# Antibody variants against a bacterial mitomycin resistance protein

The starting design was an antibody Fv modelled against a bacterial mitomycin resistance protein, where it sat across a patch of helices and loops.

Target sequence: MDTETRKLRDLAGVGRAMEEDFHLLGIRTVEALASSDGDLLYKKLCAKKKVHQDPCVLDTFRCAVAQARNPKLPIEQRNWWWWSRRRKAGKA

Starting design: VH: QVQLVQSGAEVKKPGSSVKVSCKASGGTFSTYIFSWVRQAPGQGLEYLGYIVAKYDFVRYNQKFKGRVTITADKSTSTAYMELSSLRSEDTAVYYCARSDNPENPAYSLAYWGQGTMVTVSS VL: DVVMTQSPLSLPVTLGQPASISCRSSQSFGGPIQTKFFYWFQQRPGQSPRRLIYKVSTRSSGVPDRFSGSGSGTDFTLKISRVEAEDVGVYYCMQNLENPPTFGQGTKLEIK

Predicted starting complex, target first:
């Protein structure tokens, strides 16, 4: 019963655009996302698109990875702004 | 065959800096995770941080942020770790280690260098 | 930081007999994805550490099948079905679920 059944779009805050970004990075499953470093994924996205991405993209990537790693992630941590506050407080 | 060869032993005075090198061979360098781990004499293992050279991406153990600098030179397939403001408690063997999958932290620490003894004494 | 606590810290074993090392984590690995970040390392006398097992139970390349790992939640176990002379050394568990990765204090395996 511990088989991963969620799709990327099942994660809170992961819409079509973000799913497409993950696909661009070679991430197609929740398991692959969970195995990644969200900060590294953000760096890779900036390199792939050759454009600096908004820091909120980093916050959403961190949020998505945390959800992928923990299907029972506390509800407040499933909101990207929780991660935004954490980043602005200097907690990386 | 993946092989990591580190620079030789160093004796340093308190307050100085040390830079340890880790030359990789037997595979692609830039996309793999290169980590640094240390072991004080008779003690356990302590993680310092890692680099992915392709993206110049570094993640540090917060305990060492501000004193440790991890870099890489893609042209020589060499990772570096520099520790500044040395204290006697920094006396340890410093290891580099490479992942066996590109960019994936779950696969870290698969191949290890031989270690570099750094002794900090007055 | 996540604290990894090993027991026993010293493990004398008769050659050819089984050995078991426990590791307890201060944070739960609550599901199959989180357990991908649990590891065992072996350090033989005078040598660098070697990744023995990753993802709780997957042996690294070249690791004999007499080594097995198991566990979930906070409790993990490394087993050696028949200890050989080459197994002497210190064994460390590690988590890479939370930054920074942290190791247990080590279990020294010795032949009686």
């Amino acid at each position: 019963m511990d088989t991963e059944t969620r799709k990327l779009r099942d994660l809170a805050g992961v819409g079509r655009a973000m799913e497409e970004d993950f696909h661009l990075l070679g991430i197609r499953t929740v398991e692959a996302l969970a195995s990644s470093d969200g900060d590294l994924l953000y760096k890779k996205l900036c390199a792939k698109k050759k454009v600096h991405q908004d820091p909120c993209v980093l916050d959403t990537f961190r949020c998505a990875v945390a959800q992928a790693r923990n299907p029972k992630l506390p509800i407040e941590q499933r909101n990207w702004w929780w991660w935004s506050r954490r980043r602005k407080a200097g907690k990386a | 065959q993946v092989q990591l060869v580190q620079s030789g032993a160093e004796v340093k005075k308190p307050g100085s800096s040390v830079k340890v090198s880790c030359k990789a061979s037997g595979g692609t360098f830039s996309t793999y995770i290169f980590s640094w781990v240390r072991q004080a004499p008779g003690q356990g293992l302590e993680y310092l941080g890692y680099i992915v050279a392709k993206y110049d991406f570094v993640r540090y153990n917060q305990k060492f942020k501000g004193r440790v600098t991890i870099t890489a030179d893609k042209s020589t397939s060499t990772a570096y770790m520099e520790l500044s403001s040395l204290r006697s408690e920094d006396t340890a063997v410093y290891y580099c280690a490479r992942s066996d999958n590109p960019e994936n932290p779950a696969y870290s620490l698969a191949y290890w260098g031989q270690g570099t003894m750094v002794t900090v004494s007055s | 930081d996540v604290v990894m606590t090993q027991s026993p810290l010293s493990l004398p074993v008769t050659l050819g007999q089984p050995a078991s090392i426990s590791c307890r984590s201060s944070q739960s690995f609550g599901g199959p994805i989180q357990t991908k970040f649990f590891y065992w390392f072996q350090q033989r006398p005078g040598q660098s550490p070697r990744r023995l097992i990753y993802k709780v139970s997957t042996r690294s390349s070249g690791v004999p099948d007499r080594f097995s790992g198991s566990g979930s939640g906070t409790d993990f176990t490394l087993k050696i079905s028949r200890v050989e002379a080459e197994d002497v050394g210190v064994y460390y568990c590690m988590q890479n679920l939370e930054n920074p990765p942290t190791f247990g204090q080590g279990t020294k395996l010795e032949i009686k």

Residues are numbered sequentially along each chain, not by an antibody scheme. In the heavy chain, CDR-H2 covered the target's acidic D37 and D39 and the hydrophobic L40 beside them, while CDR-H3 reached from target S35 to K44. In the light chain, CDR-L1 lay against the target's N-terminus, E31, A34, S35 and R69, and CDR-L3 also met R69. All structures and outcomes here were computed, not measured.

1. The first design paired heavy-chain F57Y with light-chain I33V. F57 had rested against target D37, D39 and L40, and I33 against target E4, E31 and A34. Together, the substitutions made predicted binding much weaker and were dropped. Y57 kept its neighbors and added a hydrogen bond to D37, while V33 traded E4 for target R69. A poorly accommodated hydroxyl or the loss of isoleucine's bulk might have been responsible, but neither change was tested alone.

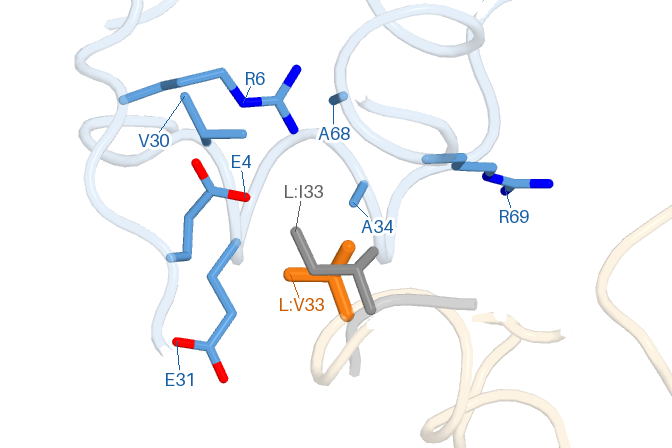
Light-chain I33V, with the old side chain in gray, the new one in orange, and target residues including E4, E31, A34 and R69 in blue. In every panel, a dashed line is a polar contact in that particular model; some don't hold up in repeat predictions, and the text doesn't count them.

2. Heavy-chain R59Y replaced an arginine that formed salt bridges with target D37 and D39. Carrying it, the antibody was predicted to bind far less well than the starting design, which remained the best design so far. The tyrosine could not be placed reliably, so its contacts were unknown. Removing the positive charge opposite two aspartates was the likely cost.

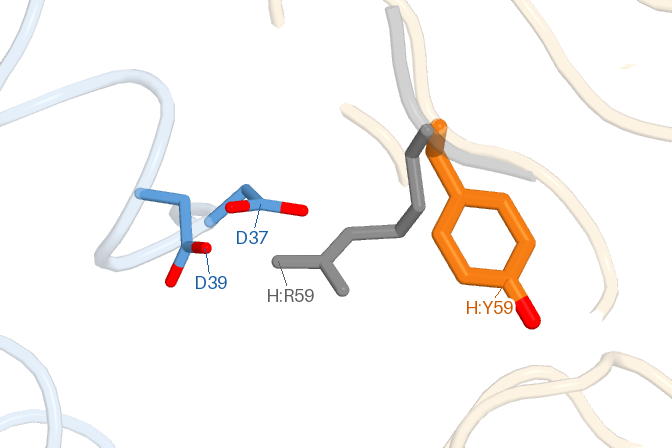
Heavy-chain R59Y with target D37 and D39.

3. Heavy-chain N101E and light-chain T35R changed two residues that had no consistent contact with the target. Predicted affinity improved, and both were carried forward. Light-chain R35 formed a salt bridge with target D2, while E101 still had no steady partner. Elsewhere, the backbone of heavy-chain D56 gained a hydrogen bond to target K43. The new charge pair was a plausible contributor, though the effects of the two substitutions were not separated.

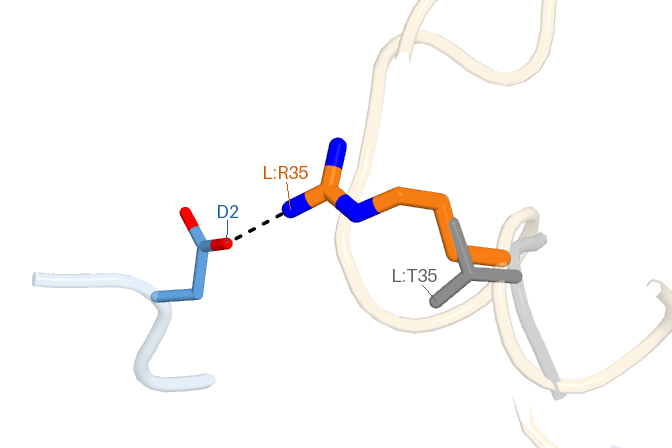
Light-chain T35R with target D2.

4. Light-chain F37Q removed a ring that leaned on target R69. It made modelled binding weaker, so the phenylalanine stayed. The glutamine only grazed target A34 and S35, and heavy-chain contacts with target S35, L40 and K43 fell away. The ring may have helped seat the neighboring loops in a way a flexible, polar side chain could not.

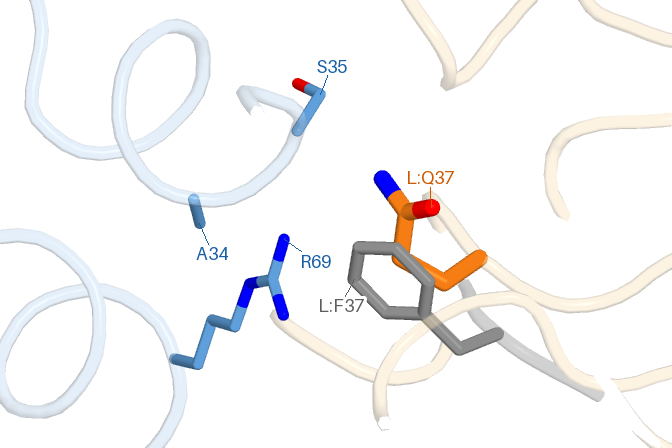
Light-chain F37Q with target A34, S35 and R69.

5. Heavy-chain E103T shortened a residue that touched target L40 and formed a salt bridge with K44. With threonine, computed binding was impaired relative to the best design so far, and the glutamate was retained. T103 still reached L40 and hydrogen-bonded to K44, but a neutral hydroxyl was probably a poorer partner for lysine than a carboxylate. A salt bridge between light-chain K36 and target E31 also disappeared.

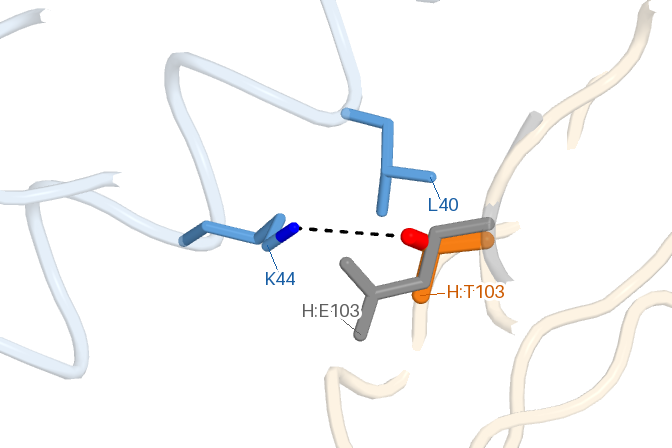
Heavy-chain E103T with target L40 and K44.

6. This design combined heavy-chain F57L with light-chain L97I. F57 had contacted target D37, D39, L40 and K43, while L97 lay against target R69 and hydrogen-bonded to it through the backbone. Expected affinity was about the same, and neither substitution was kept. L57 held all those neighbors except D37, and I97 preserved both interactions with R69, although contacts shifted elsewhere. Both positions seemed able to accept another hydrophobic side chain, at least in combination.

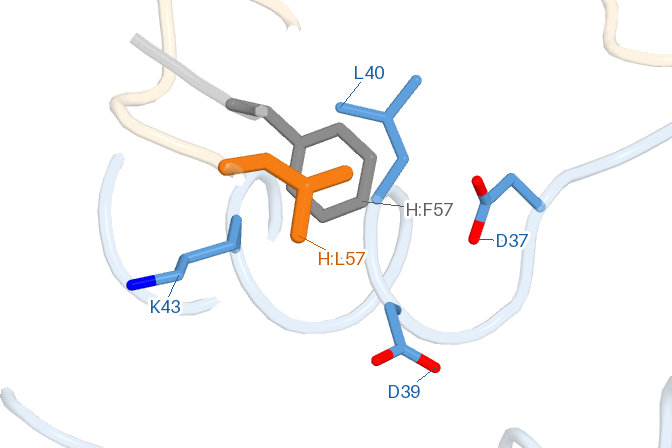
Heavy-chain F57L with target D37, D39, L40 and K43.

7. Heavy-chain K54E reversed the charge of a CDR-H2 residue with no stable target contact. It made essentially no difference to predicted binding and was set aside. The glutamate found no partner either, which suggested that charge mattered little at this spot.

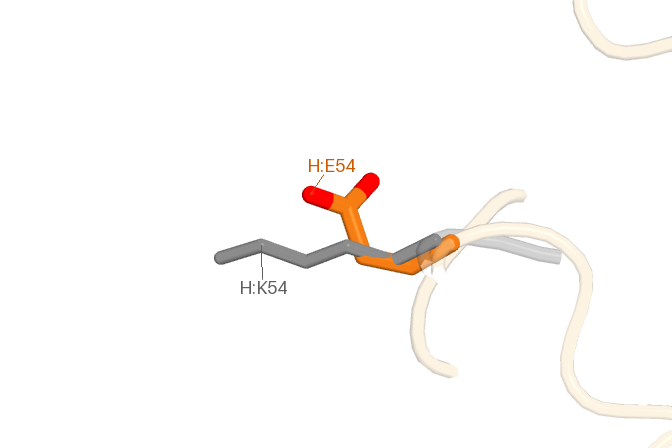
Heavy-chain K54E, with no target residue near enough to be drawn.

8. Heavy-chain V52Y put a large ring in place of a valine that just brushed target L40. The resulting antibody was expected to bind much more weakly than the best design so far, so valine remained. The tyrosine made fuller contact with L40, but heavy-chain E103, N104 and P105 lost their respective contacts with target L40, S35 and S36. The added bulk probably crowded CDR-H3 away from the surface.

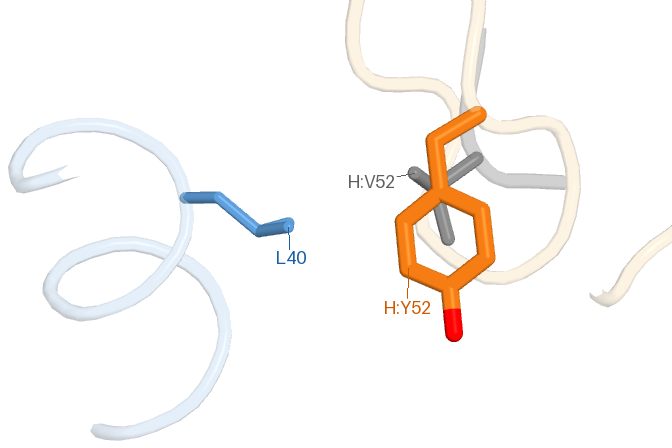
Heavy-chain V52Y with target L40.

9. Heavy-chain N104Q added one methylene to an amide side chain that sat against target S35. Computed affinity improved, making this the best design so far. Q104 still met S35, and heavy-chain A106 now touched it too, while heavy-chain R59 and light-chain Q34 lost some packing. The longer side chain may have let CDR-H3 settle more comfortably around the serine.

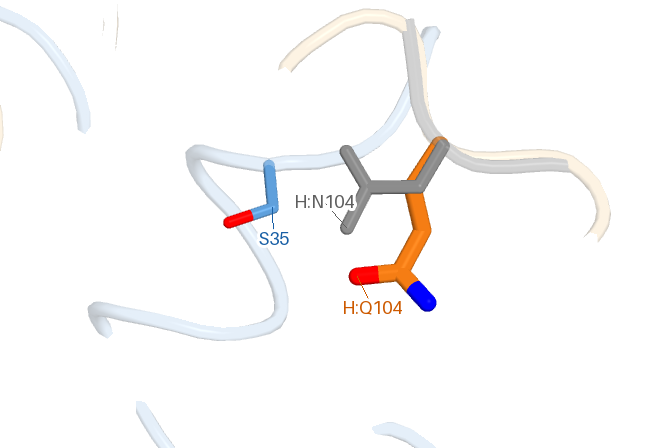
Heavy-chain N104Q with target S35.

10. Heavy-chain R59L exchanged the arginine bridging target D37 and D39 for an aliphatic residue. It made predicted binding far weaker and was discarded. The leucine scarcely reached D37 and could form neither salt bridge. Taken with the tyrosine variant, this pointed to a need for a long, positively charged side chain here.

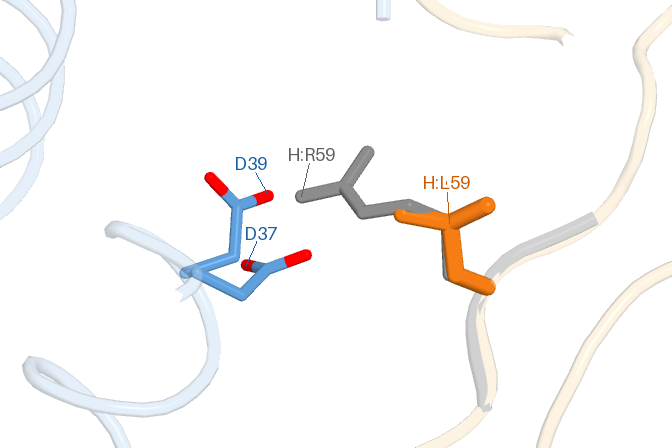
Heavy-chain R59L with target D37 and D39.

11. Heavy-chain V52M and F57E came together. V52 had lightly touched target L40, and F57 had covered target D37, D39, L40 and K43. With both changes, modelled binding fell far below that of the best design so far, and neither was adopted. No dependable placement emerged for the new residues. Glutamate may have been repelled by the two aspartates, and methionine may have been too large, but the blame could not be divided.

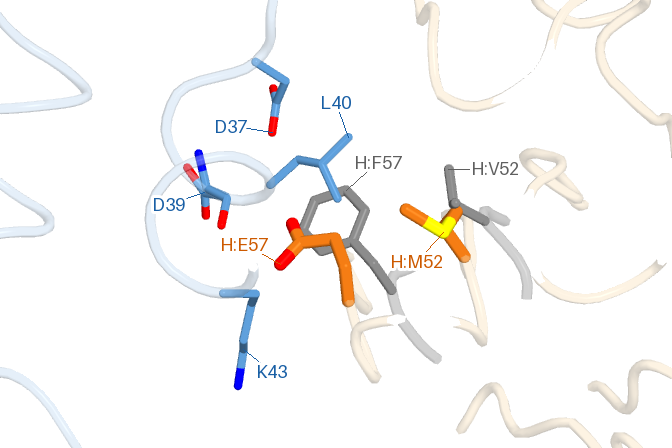
Heavy-chain V52M and F57E with target D37, D39, L40 and K43.

12. Light-chain Q34L replaced a glutamine in glancing contact with target R69 and N70. Predicted affinity was reduced, so the glutamine stayed. The leucine nestled against R69, but the backbones of heavy-chain Y55 and D56 lost their hydrogen bonds to target K43, and light-chain P32 lost contact with target T3. Closer local packing may have shifted the antibody at the expense of other contacts.

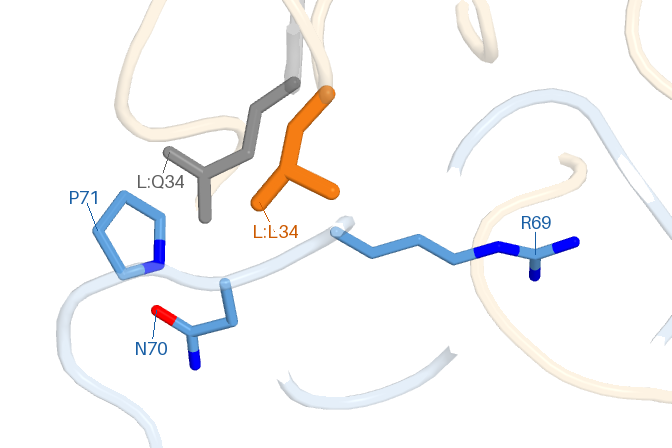
Light-chain Q34L with target R69, N70 and P71.

13. Light-chain P32L swapped out a proline lying against target D2 and T3. It left computed binding about where it was and was not carried forward. The leucine touched the same two residues, although light-chain I33 lost contact with target V30. Proline's rigid ring did not appear essential here.

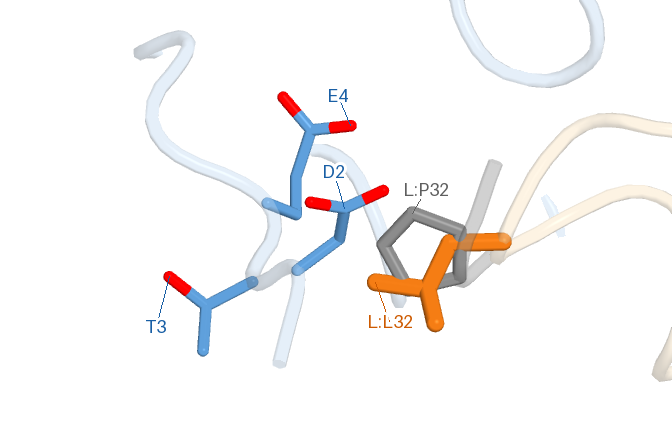
Light-chain P32L with target D2, T3 and E4.

14. Light-chain G30E added an acidic side chain where glycine had only skimmed target D2. The antibody carrying it roughly matched the best design so far in predicted binding, and glycine was retained. E30 made marginal contact with target K72, and light-chain Q34 gained a hydrogen bond to the backbone of target R69. The glutamate was probably too peripheral to form a useful charge pair.

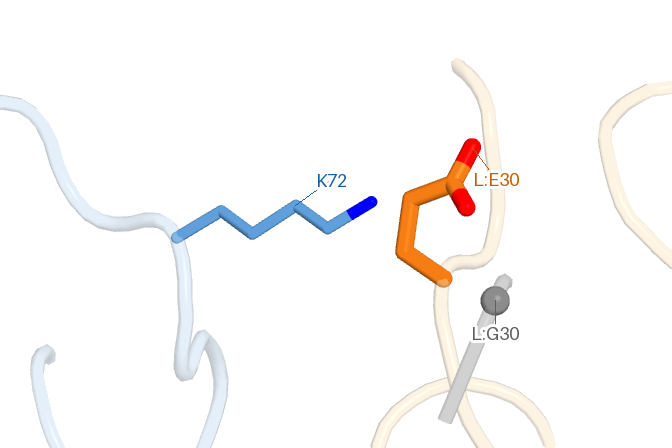
Light-chain G30E with target K72.

15. Heavy-chain P105L changed a CDR-H3 proline that rested on target S36 and D37. Expected affinity improved, and the substitution was kept. L105 lay against target S35 and D37, and its backbone hydrogen-bonded with S35, as did that of heavy-chain A106. Light-chain F37 also moved its contact from target R69 to S35. Proline lacks a backbone NH and restricts loop shape, so replacing it plausibly freed the loop to make these bonds.

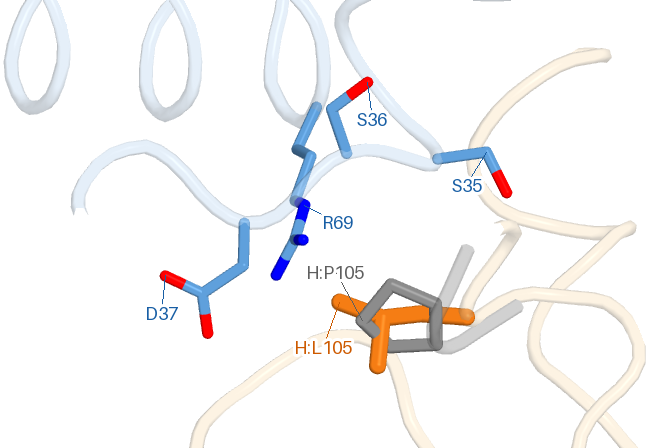
Heavy-chain P105L with target S35, S36, D37 and R69.

Design 15 was the best overall, carrying heavy-chain N101E, N104Q and P105L along with light-chain T35R. Its interface was modelled with confidence, and its predicted binding was far better than that of the starting design.

Final design: VH: QVQLVQSGAEVKKPGSSVKVSCKASGGTFSTYIFSWVRQAPGQGLEYLGYIVAKYDFVRYNQKFKGRVTITADKSTSTAYMELSSLRSEDTAVYYCARSDEPEQLAYSLAYWGQGTMVTVSS VL: DVVMTQSPLSLPVTLGQPASISCRSSQSFGGPIQRKFFYWFQQRPGQSPRRLIYKVSTRSSGVPDRFSGSGSGTDFTLKISRVEAEDVGVYYCMQNLENPPTFGQGTKLEIK

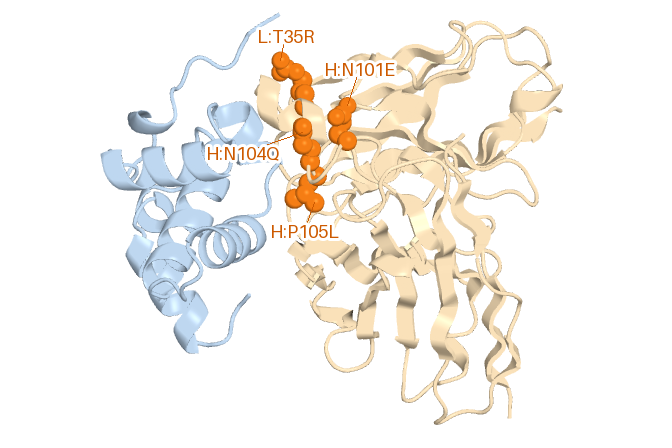
The final complex, with the target in pale blue, the antibody in pale orange, and side chains that differ from the start as orange spheres.

For this target, the predictions favored charges placed directly opposite their partners: heavy-chain R59 against target D37 and D39, and heavy-chain E103 against target K44. Light-chain R35 against target D2 fitted the pattern, though it was never tested alone. Around target S35, they favored glutamine at heavy-chain 104, leucine over proline at heavy-chain 105, and phenylalanine at light-chain 37. Near target L40, they favored a small side chain at heavy-chain 52 and, judging only from paired substitutions, phenylalanine or leucine at heavy-chain 57.

The changes to avoid, by the same predictions, were neutralizing heavy-chain 59 or 103, adding bulk at heavy-chain 52, trading the ring at light-chain 37 for an amide, and replacing the polar glutamine at light-chain 34 with leucine.